User: Which surface of TsaE, the tRNA threonylcarbamoyladenosine biosynthesis protein from Bacillota, does this minibinder cover?

Target sequence: MMNSLTTRTALELQQAGEHLGQLAMGGEVIILSGELGAGKTTFAQGVARGLGVTDYVTSPTFTLIHTYHGRLTLVHCDFYRLKNLQEAMDIGFLDYLVSDSIVLIEWGEAYIELMPKDYLHITIEPHGEGRLLQVSEGNSVLEKWVSTWQS

Starting binder: LSEFERQYREFLRLFQEESALWDRLQAIPDKGSPEYQRVLREYIEANRRTFGYLESFPLETQARIRAEFIEYQRERFERELRAWRSGGGGRRRR

Computed backbone of the complex, before any changes:
């Protein structure tokens, strides 16, 4: 079954992320897809808020990976400039794939061999003036998230 | 070359220019130095040029360029992964 939800504004997109952050159980590894300006960083800021992160969350484009500490560790990655396997090993990406983290990966589509087999996908697309979020099936956290989201 | 092939080659050229600046940043040991700050400003401008170029196209073309770039990344990564595995670093340590 295809899971999806919609948002109408940037604030709602952040609130959808917040709802996911409140539901996350740890161990989630999620590839975030969408065009430039689709709201991937806004969504990640929401997830951080839902985890109780008090730090300012920024795009990780300059650093490949940022970590933030809340109820779970939020690991926010951007693989746009990842050049090779050694670089992924050097930044310690595999060490973050642990049960007390939620990992959000922008530009991760080329690197699925680095992901656990149960990795998840959220795609953020334009939908009128808002967004359509398409969501992996078969994960209980994402299914609860979609089913309890109020648009 | 087709119109799309020219468009993608220019995107890739811009990406490669910003990547060279990124590599230079990583080679500068003092991140507070004037040299680091100068190269950082150059990198930020190069990154803006790359994404500004991509954003100048209709969404369909943007998506096509991104798909081609993802494939470029995948091909590079697969070759490296195969080399790493054949050198004894791979499957036995997964």
């Amino acid at each position: 079954m295809m899971n999806s939800l919609t948002t109408r504004t940037a604030l709602e997109l952040q609130q959808a992320g917040e709802h996911l952050g409140q539901l996350a159980m740890g161990g989630e590894v999620i590839i975030l897809s969408g065009e430039l300006g689709a709201g991937k960083t806004t969504f990640a800021q929401g997830v951080a808020r839902g985890l109780g992160v008090t730090d300012y969350v920024t795009s990780p484009t300059f650093t490949l990976i940022h970590t933030y500490h809340g109820r779970l560790t939020l690991v926010h990655c951007d693989f746009y400039r990842l050049k090779n396997l050694q670089e992924a090993m050097d930044i310690g990406f595999l060490d973050y794939l642990v049960s007390d983290s939620i990992v959000l990966i922008e530009w991760g589509e080329a690197y699925i061999e680095l992901m656990p087999k149960d990795y998840l996908h959220i795609t953020i697309e334009p939908h009128g003036e808002g967004r359509l979020l398409q969501v992996s099936e078969g994960n209980s956290v994402l299914e609860k998230w979609v089913s309890t989201w109020q648009s | 070359l087709s119109e799309f092939e020219r468009q993608y080659r220019e995107f890739l050229r811009l990406f490669q220019e910003e990547s060279a600046l990124w590599d230079r940043l990583q080679a500068i040991p003092d991140k507070g130095s004037p040299e680091y700050q100068r190269v950082l400003r150059e990198y930020i401008e190069a990154n803006r040029r790359t994404f500004g170029y991509l954003e100048s196209f209709p969404l369909e073309t943007q998506a096509r360029i991104r798909a081609e770039f993802i494939e470029y990344q995948r091909e590079r990564f697969e070759r490296e992964l195969r080399a790493w595995r054949s050198g004894g670093g791979g499957r036995r340590r997964r």

Expert: It covers a patch made largely of loops. The target offers aromatic rings at F62, Y80, W107 and Y111, leucines at L36, L85 and L114, and charges at R81, K83, E109 and E113. All three binder helices contribute, with the third running from the target's W107 to its L85. Every structure and binding effect here is computed rather than measured.

User: What does Y43→E do in the binder's second helix?

Expert: Predicted affinity rises. The tyrosine packs against the target's F62 and R81 and hydrogen-bonds to R81. Glutamate gives up that packing but forms a salt bridge with the arginine, which suggests that a complementary charge is worth more here than a ring. Elsewhere, the binder's S19 gains a hydrogen bond to the target's K83, while its R76 loses contact with that lysine. This variant becomes the parent sequence, the best so far and the basis for further substitutions.

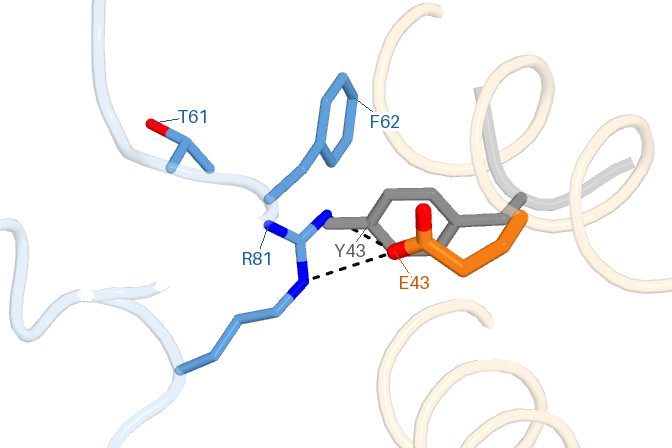
Y43→E near the target's T61, F62 and R81, with the old side chain in gray, the new one in orange and target residues in blue. Throughout, dashed lines are the polar contacts of just the one model drawn; some don't hold up in repeat predictions, and the text doesn't count them.

User: How about F15→V + E18→V + W22→Y in the first helix?

Expert: The modelled interaction gets much weaker, and the binder has no reliable placement. In the parent, F15 and E18 lie against the target's Y80, with E18 also hydrogen-bonding to it and pairing with R81, while W22 covers the target's F62 and R81. Valine is short and cannot make side-chain hydrogen bonds, and tyrosine has less ring surface than tryptophan. Lost coverage is a plausible cause, though no single substitution can be blamed. The parent stays.

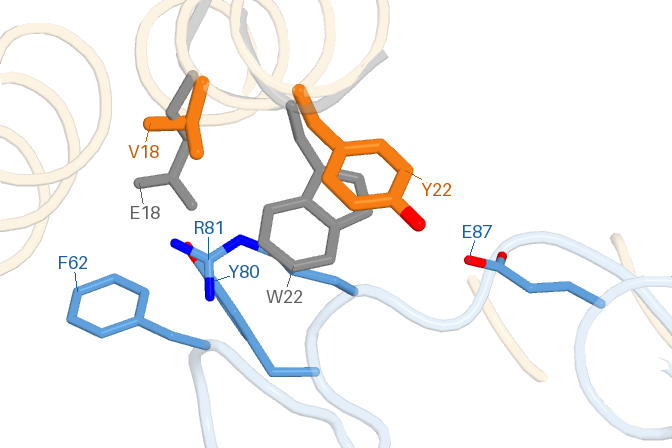
W22→Y and E18→V laid onto the parent's pose, with the target's F62, Y80, R81 and E87.

User: What happens with E18→Q + R66→K + Q73→K?

Expert: This combination raises predicted affinity. In the first helix, Q18 keeps the packing and hydrogen bond with the target's Y80, though the salt bridge to R81 goes. In the third, K66 still touches the target's W107 and bonds to the G34 backbone, and it adds a salt bridge with E109, despite sitting near the like charge of the target's K40.

K73 retains the glutamine's hydrogen bonds to the target backbone at F79 and Y80 and adds another at L82. Lysine's flexible chain and charged tip are well suited to reaching a cluster of backbone carbonyls. The credit cannot be divided among the three, and all enter the parent sequence.

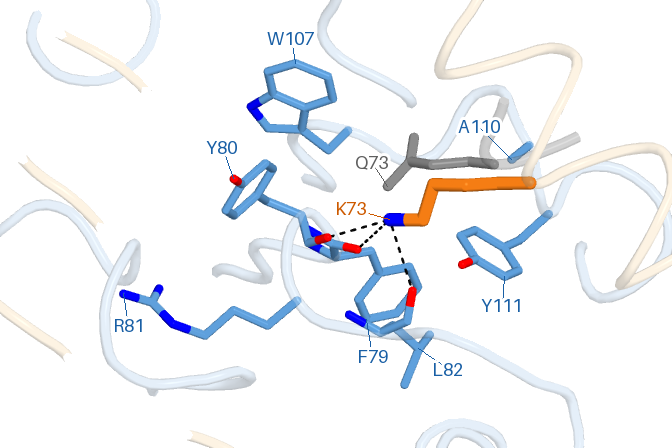
Q73→K among the target's F79, Y80, R81, L82, W107, A110 and Y111.

User: And F69→L + K73→R + L81→H, all in the third helix?

Expert: Predicted affinity falls sharply, leaving no trustworthy model of the complex. The parent's F69 packs against the target's Y80 and W107, K73 bonds to the loop backbone, and L81 rests on the target's L85 and E113. Leucine removes an aromatic face, arginine brings a bulkier tip, and histidine puts polarity beside a hydrophobic residue. Any of these could be responsible, and none is kept.

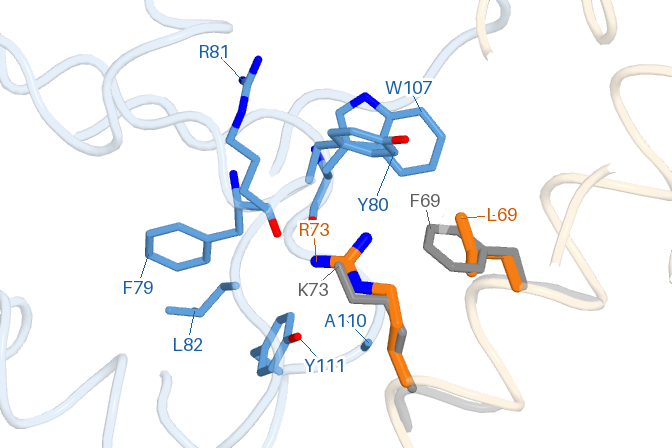
K73→R and F69→L superimposed on the parent's pose, near the target's F79 to L82, W107, A110 and Y111.

User: What is the effect of F77→L by itself?

Expert: The modelled interaction is essentially unchanged. In the third helix, the phenylalanine touches the target's N84, L85, Y111 and L114, whereas leucine holds only L85 and Y111. The binder's E78 also loses contact with the target's E113. A smaller hydrophobic side chain apparently suffices, but with no clear gain the parent keeps F77.

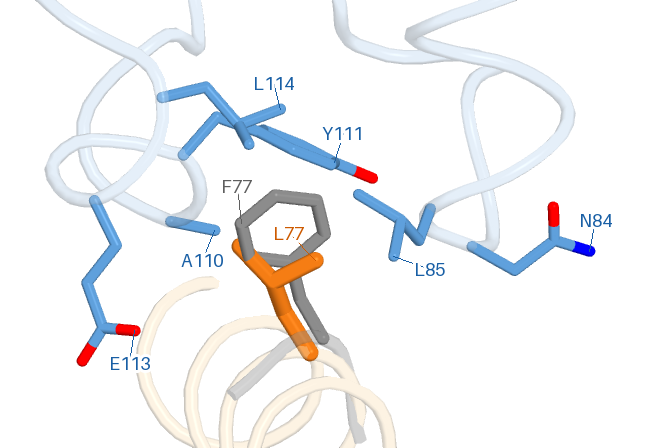
F77→L beside the target's N84, L85, A110, Y111, E113 and L114.

User: What about F15→Y + Q18→Y?

Expert: There is a large fall in predicted affinity, with no dependable binding pose. Both first-helix positions face the target's Y80 in the parent. Tyrosine adds a hydroxyl at 15 and replaces a slender amide with a ring at 18, so the pair may crowd Y80 or disrupt the hydrogen bond to it. Both substitutions are dropped.

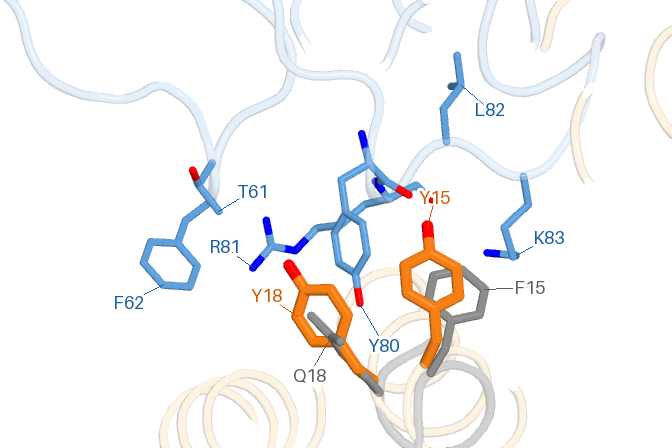
Q18→Y and F15→Y placed on the parent's pose, with the target's T61, F62 and Y80 to K83.

User: How does F77→L + E80→D fare?

Expert: The modelled interaction gets stronger. The binder's L77 now reaches the target's L114 as well as L85 and Y111. One turn along the helix, D80 keeps the glutamate's hydrogen bond to the target's L85 backbone, but packs against L85 instead of N84. The shorter side chain may let this stretch sit more snugly. Since F77→L alone is neutral, the gain appears to need E80→D, either by itself or in cooperation with the leucine. Both join the parent sequence.

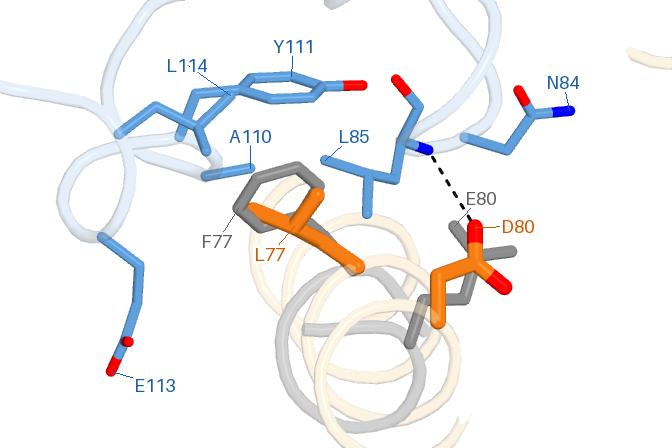
F77→L and E80→D with the target's N84, L85, A110, Y111, E113 and L114.

User: Does L40→M change anything?

Expert: Predicted affinity stays about level. Leucine and methionine both pack against the target's F62 from the binder's second helix, so either flexible or branched hydrophobic bulk seems acceptable. The parent retains leucine.

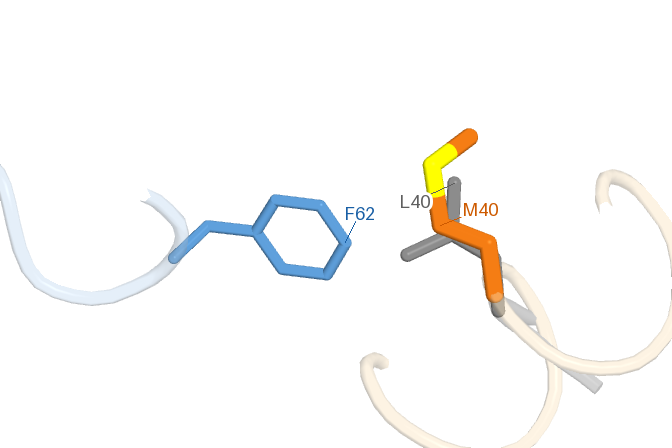
L40→M next to the target's F62.

User: What comes of Q18→E + E43→Y?

Expert: Restoring these two starting residues weakens the modelled interaction. The binder's E18 meets the target's Y80 much as glutamine does. Y43 regains packing on the target's F62, but has a hydrogen bond to R81 in place of the salt bridge. The binder's W22 also loses the target's L64, and its F51 loses W107. The result fits the earlier preference for glutamate at 43, although position 18 may contribute. The parent is unchanged.

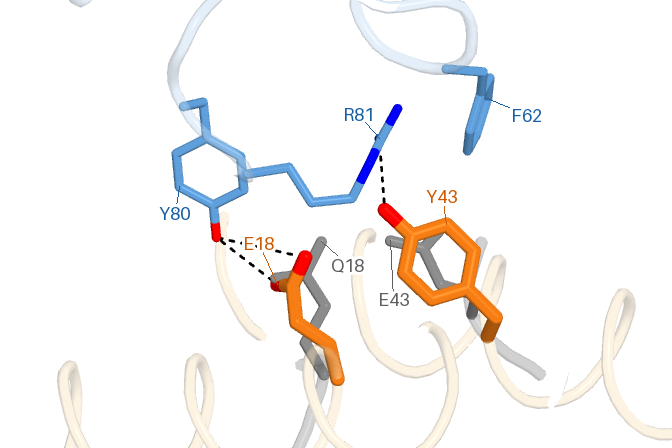
Q18→E and E43→Y near the target's F62, Y80 and R81.

User: And N47→H + G90→L?

Expert: Predicted affinity hardly moves. In the second helix, N47 only grazes the target's Y80 and R81, while histidine packs against Y80. Near the binder's C-terminus, L90 reaches the target's L85 and Q86, where glycine has no lasting contact. The binder's R85 also gains a salt bridge with the target's E113. These extra contacts bring no clear benefit, for reasons the structure leaves open, and the variant is not adopted.

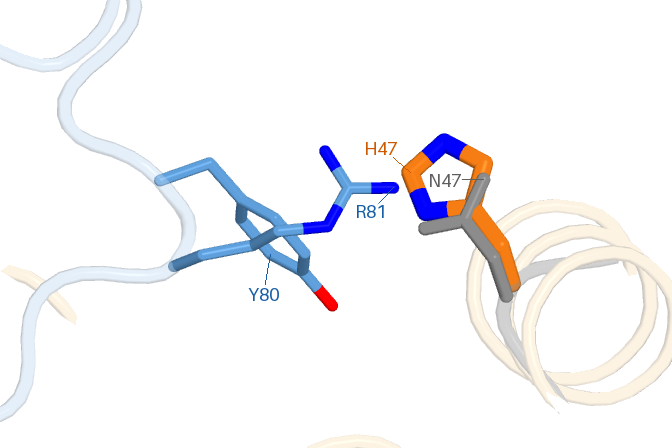
N47→H beside the target's Y80 and R81.

User: What does W84→Y do?

Expert: It leaves the modelled interaction about as strong as before. Late in the third helix, either ring lies against the target's L85, so tryptophan's extra area seems unnecessary. W84 remains in the parent.

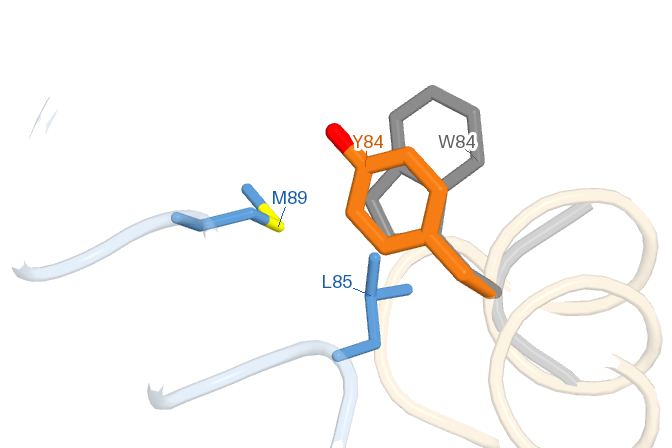
W84→Y with the target's L85 and M89.

User: How about E43→Y + F51→M in the second helix?

Expert: The modelled interaction weakens greatly, and the binder's position becomes uncertain. The parent's E43 pairs with the target's R81, and F51 nestles against the target's L36, Y80 and W107. Methionine is hydrophobic but lacks a flat face to set against those rings. Because other designs with Y43 still dock, F51→M is a reasonable suspect, although it is not tested alone. Neither substitution is kept.

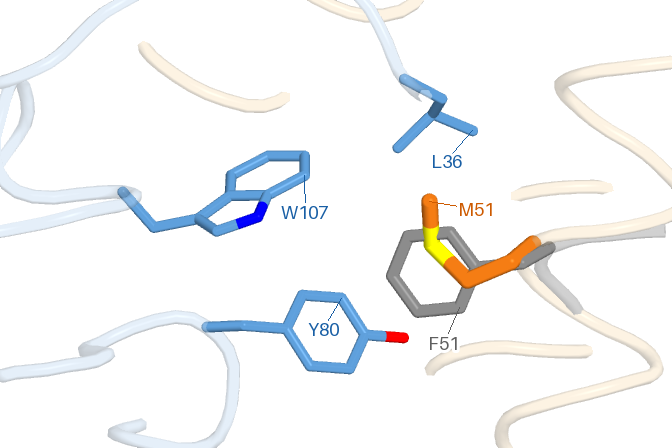
F51→M overlaid on the parent's pose, with the target's L36, Y80 and W107.

User: What if L40→M + N47→H + W84→Y are combined?

Expert: There is no appreciable shift in predicted affinity. The binder's M40 sits on the target's F62, H47 on Y80, and Y84 on L85 and now M89. The binder's L25 also picks up F62. These positions appear tolerant, but changing them together adds up to no advantage, so the parent stands.

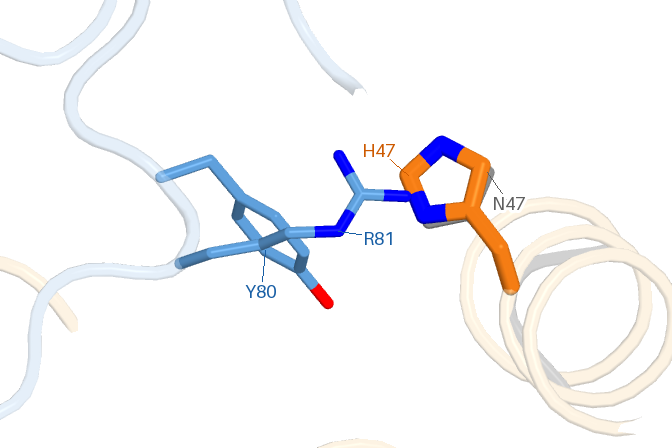
N47→H in the combined variant, near the target's Y80 and R81.

User: What about N47→H + G90→L + R93→S?

Expert: The modelled interaction holds roughly steady. H47 again packs on the target's Y80, and L90 on the target's L85 and Q86. Neither arginine nor serine at binder position 93 makes a persistent contact, which may be why removing that charge matters little. The parent carries on unaltered.

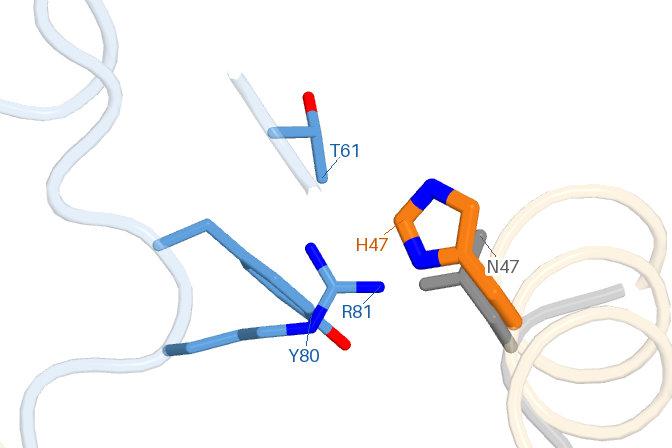
N47→H with the target's T61, Y80 and R81.

User: What happens with S19→D + A27→E + N47→Q?

Expert: Predicted affinity falls steeply. In the first helix, D19 forms a salt bridge with the target's K83, which serine only brushes, and position 27 has no stable contact before or after. Q47 packs on the target's Y80 and hydrogen-bonds to R81. Meanwhile, the binder's K73 trades its bond to the target's F79 backbone for one to Y111. That shift could matter, but the mostly favorable-looking contacts do not explain so large a loss. The variant is set aside.

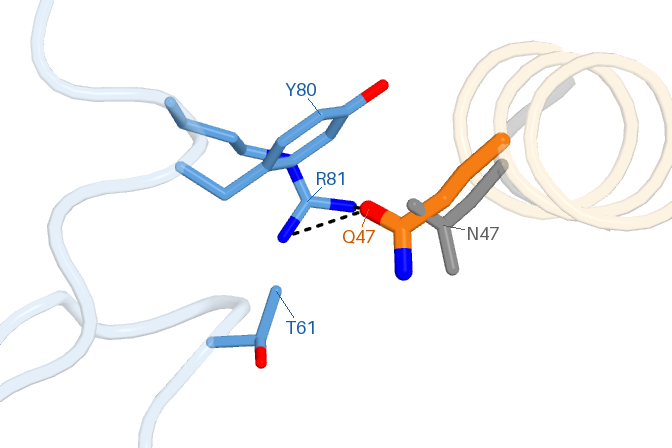
N47→Q near the target's T61, Y80 and R81.

User: Which design is best overall?

Expert: It is the parent carrying E18→Q + Y43→E + R66→K + Q73→K + F77→L + E80→D. Its predicted affinity is far higher than the starting binder's, and its interface is modelled with confidence.

Final binder: LSEFERQYREFLRLFQEQSALWDRLQAIPDKGSPEYQRVLREEIEANRRTFGYLESFPLETQARIKAEFIEYKRERLERDLRAWRSGGGGRRRR

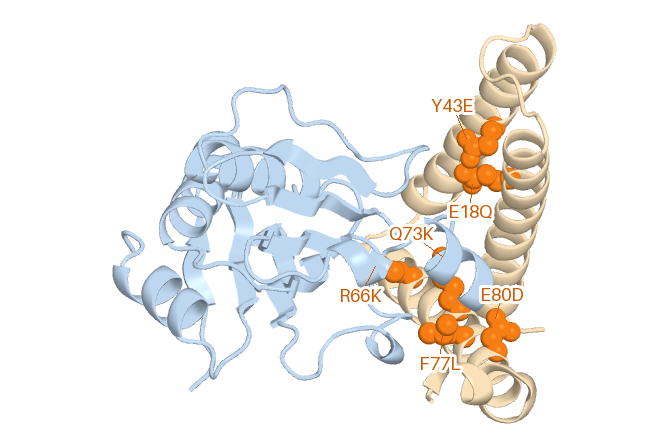
The final complex, with the target in pale blue, the binder in pale orange and side chains that differ from the start as orange spheres.

User: So what does this target want from a binder?

Expert: The predictions favor aromatic packing around the target's Y80 and W107, supplied by the binder's F15, F51 and F69, with W22 over the target's F62 and R81. Around that core they favor glutamate at 43 to pair with the target's R81, glutamine at 18 to bond with Y80, and lysines at 66 and 73 for the target's E109 and loop backbone. Near the target's L85, they favor leucine at 77 together with aspartate at 80. Much of this evidence comes from grouped substitutions, so individual contributions remain uncertain.

Methionine at 40, histidine at 47 and tyrosine at 84 are tolerated, while extra contacts from the tail bring no predicted gain. The predictions argue against combinations that shrink the core aromatics, add bulk at 15 and 18, or restore tyrosine at 43. They also disfavor S19→D + A27→E + N47→Q, where a new salt bridge and hydrogen bond accompany a much weaker modelled interaction.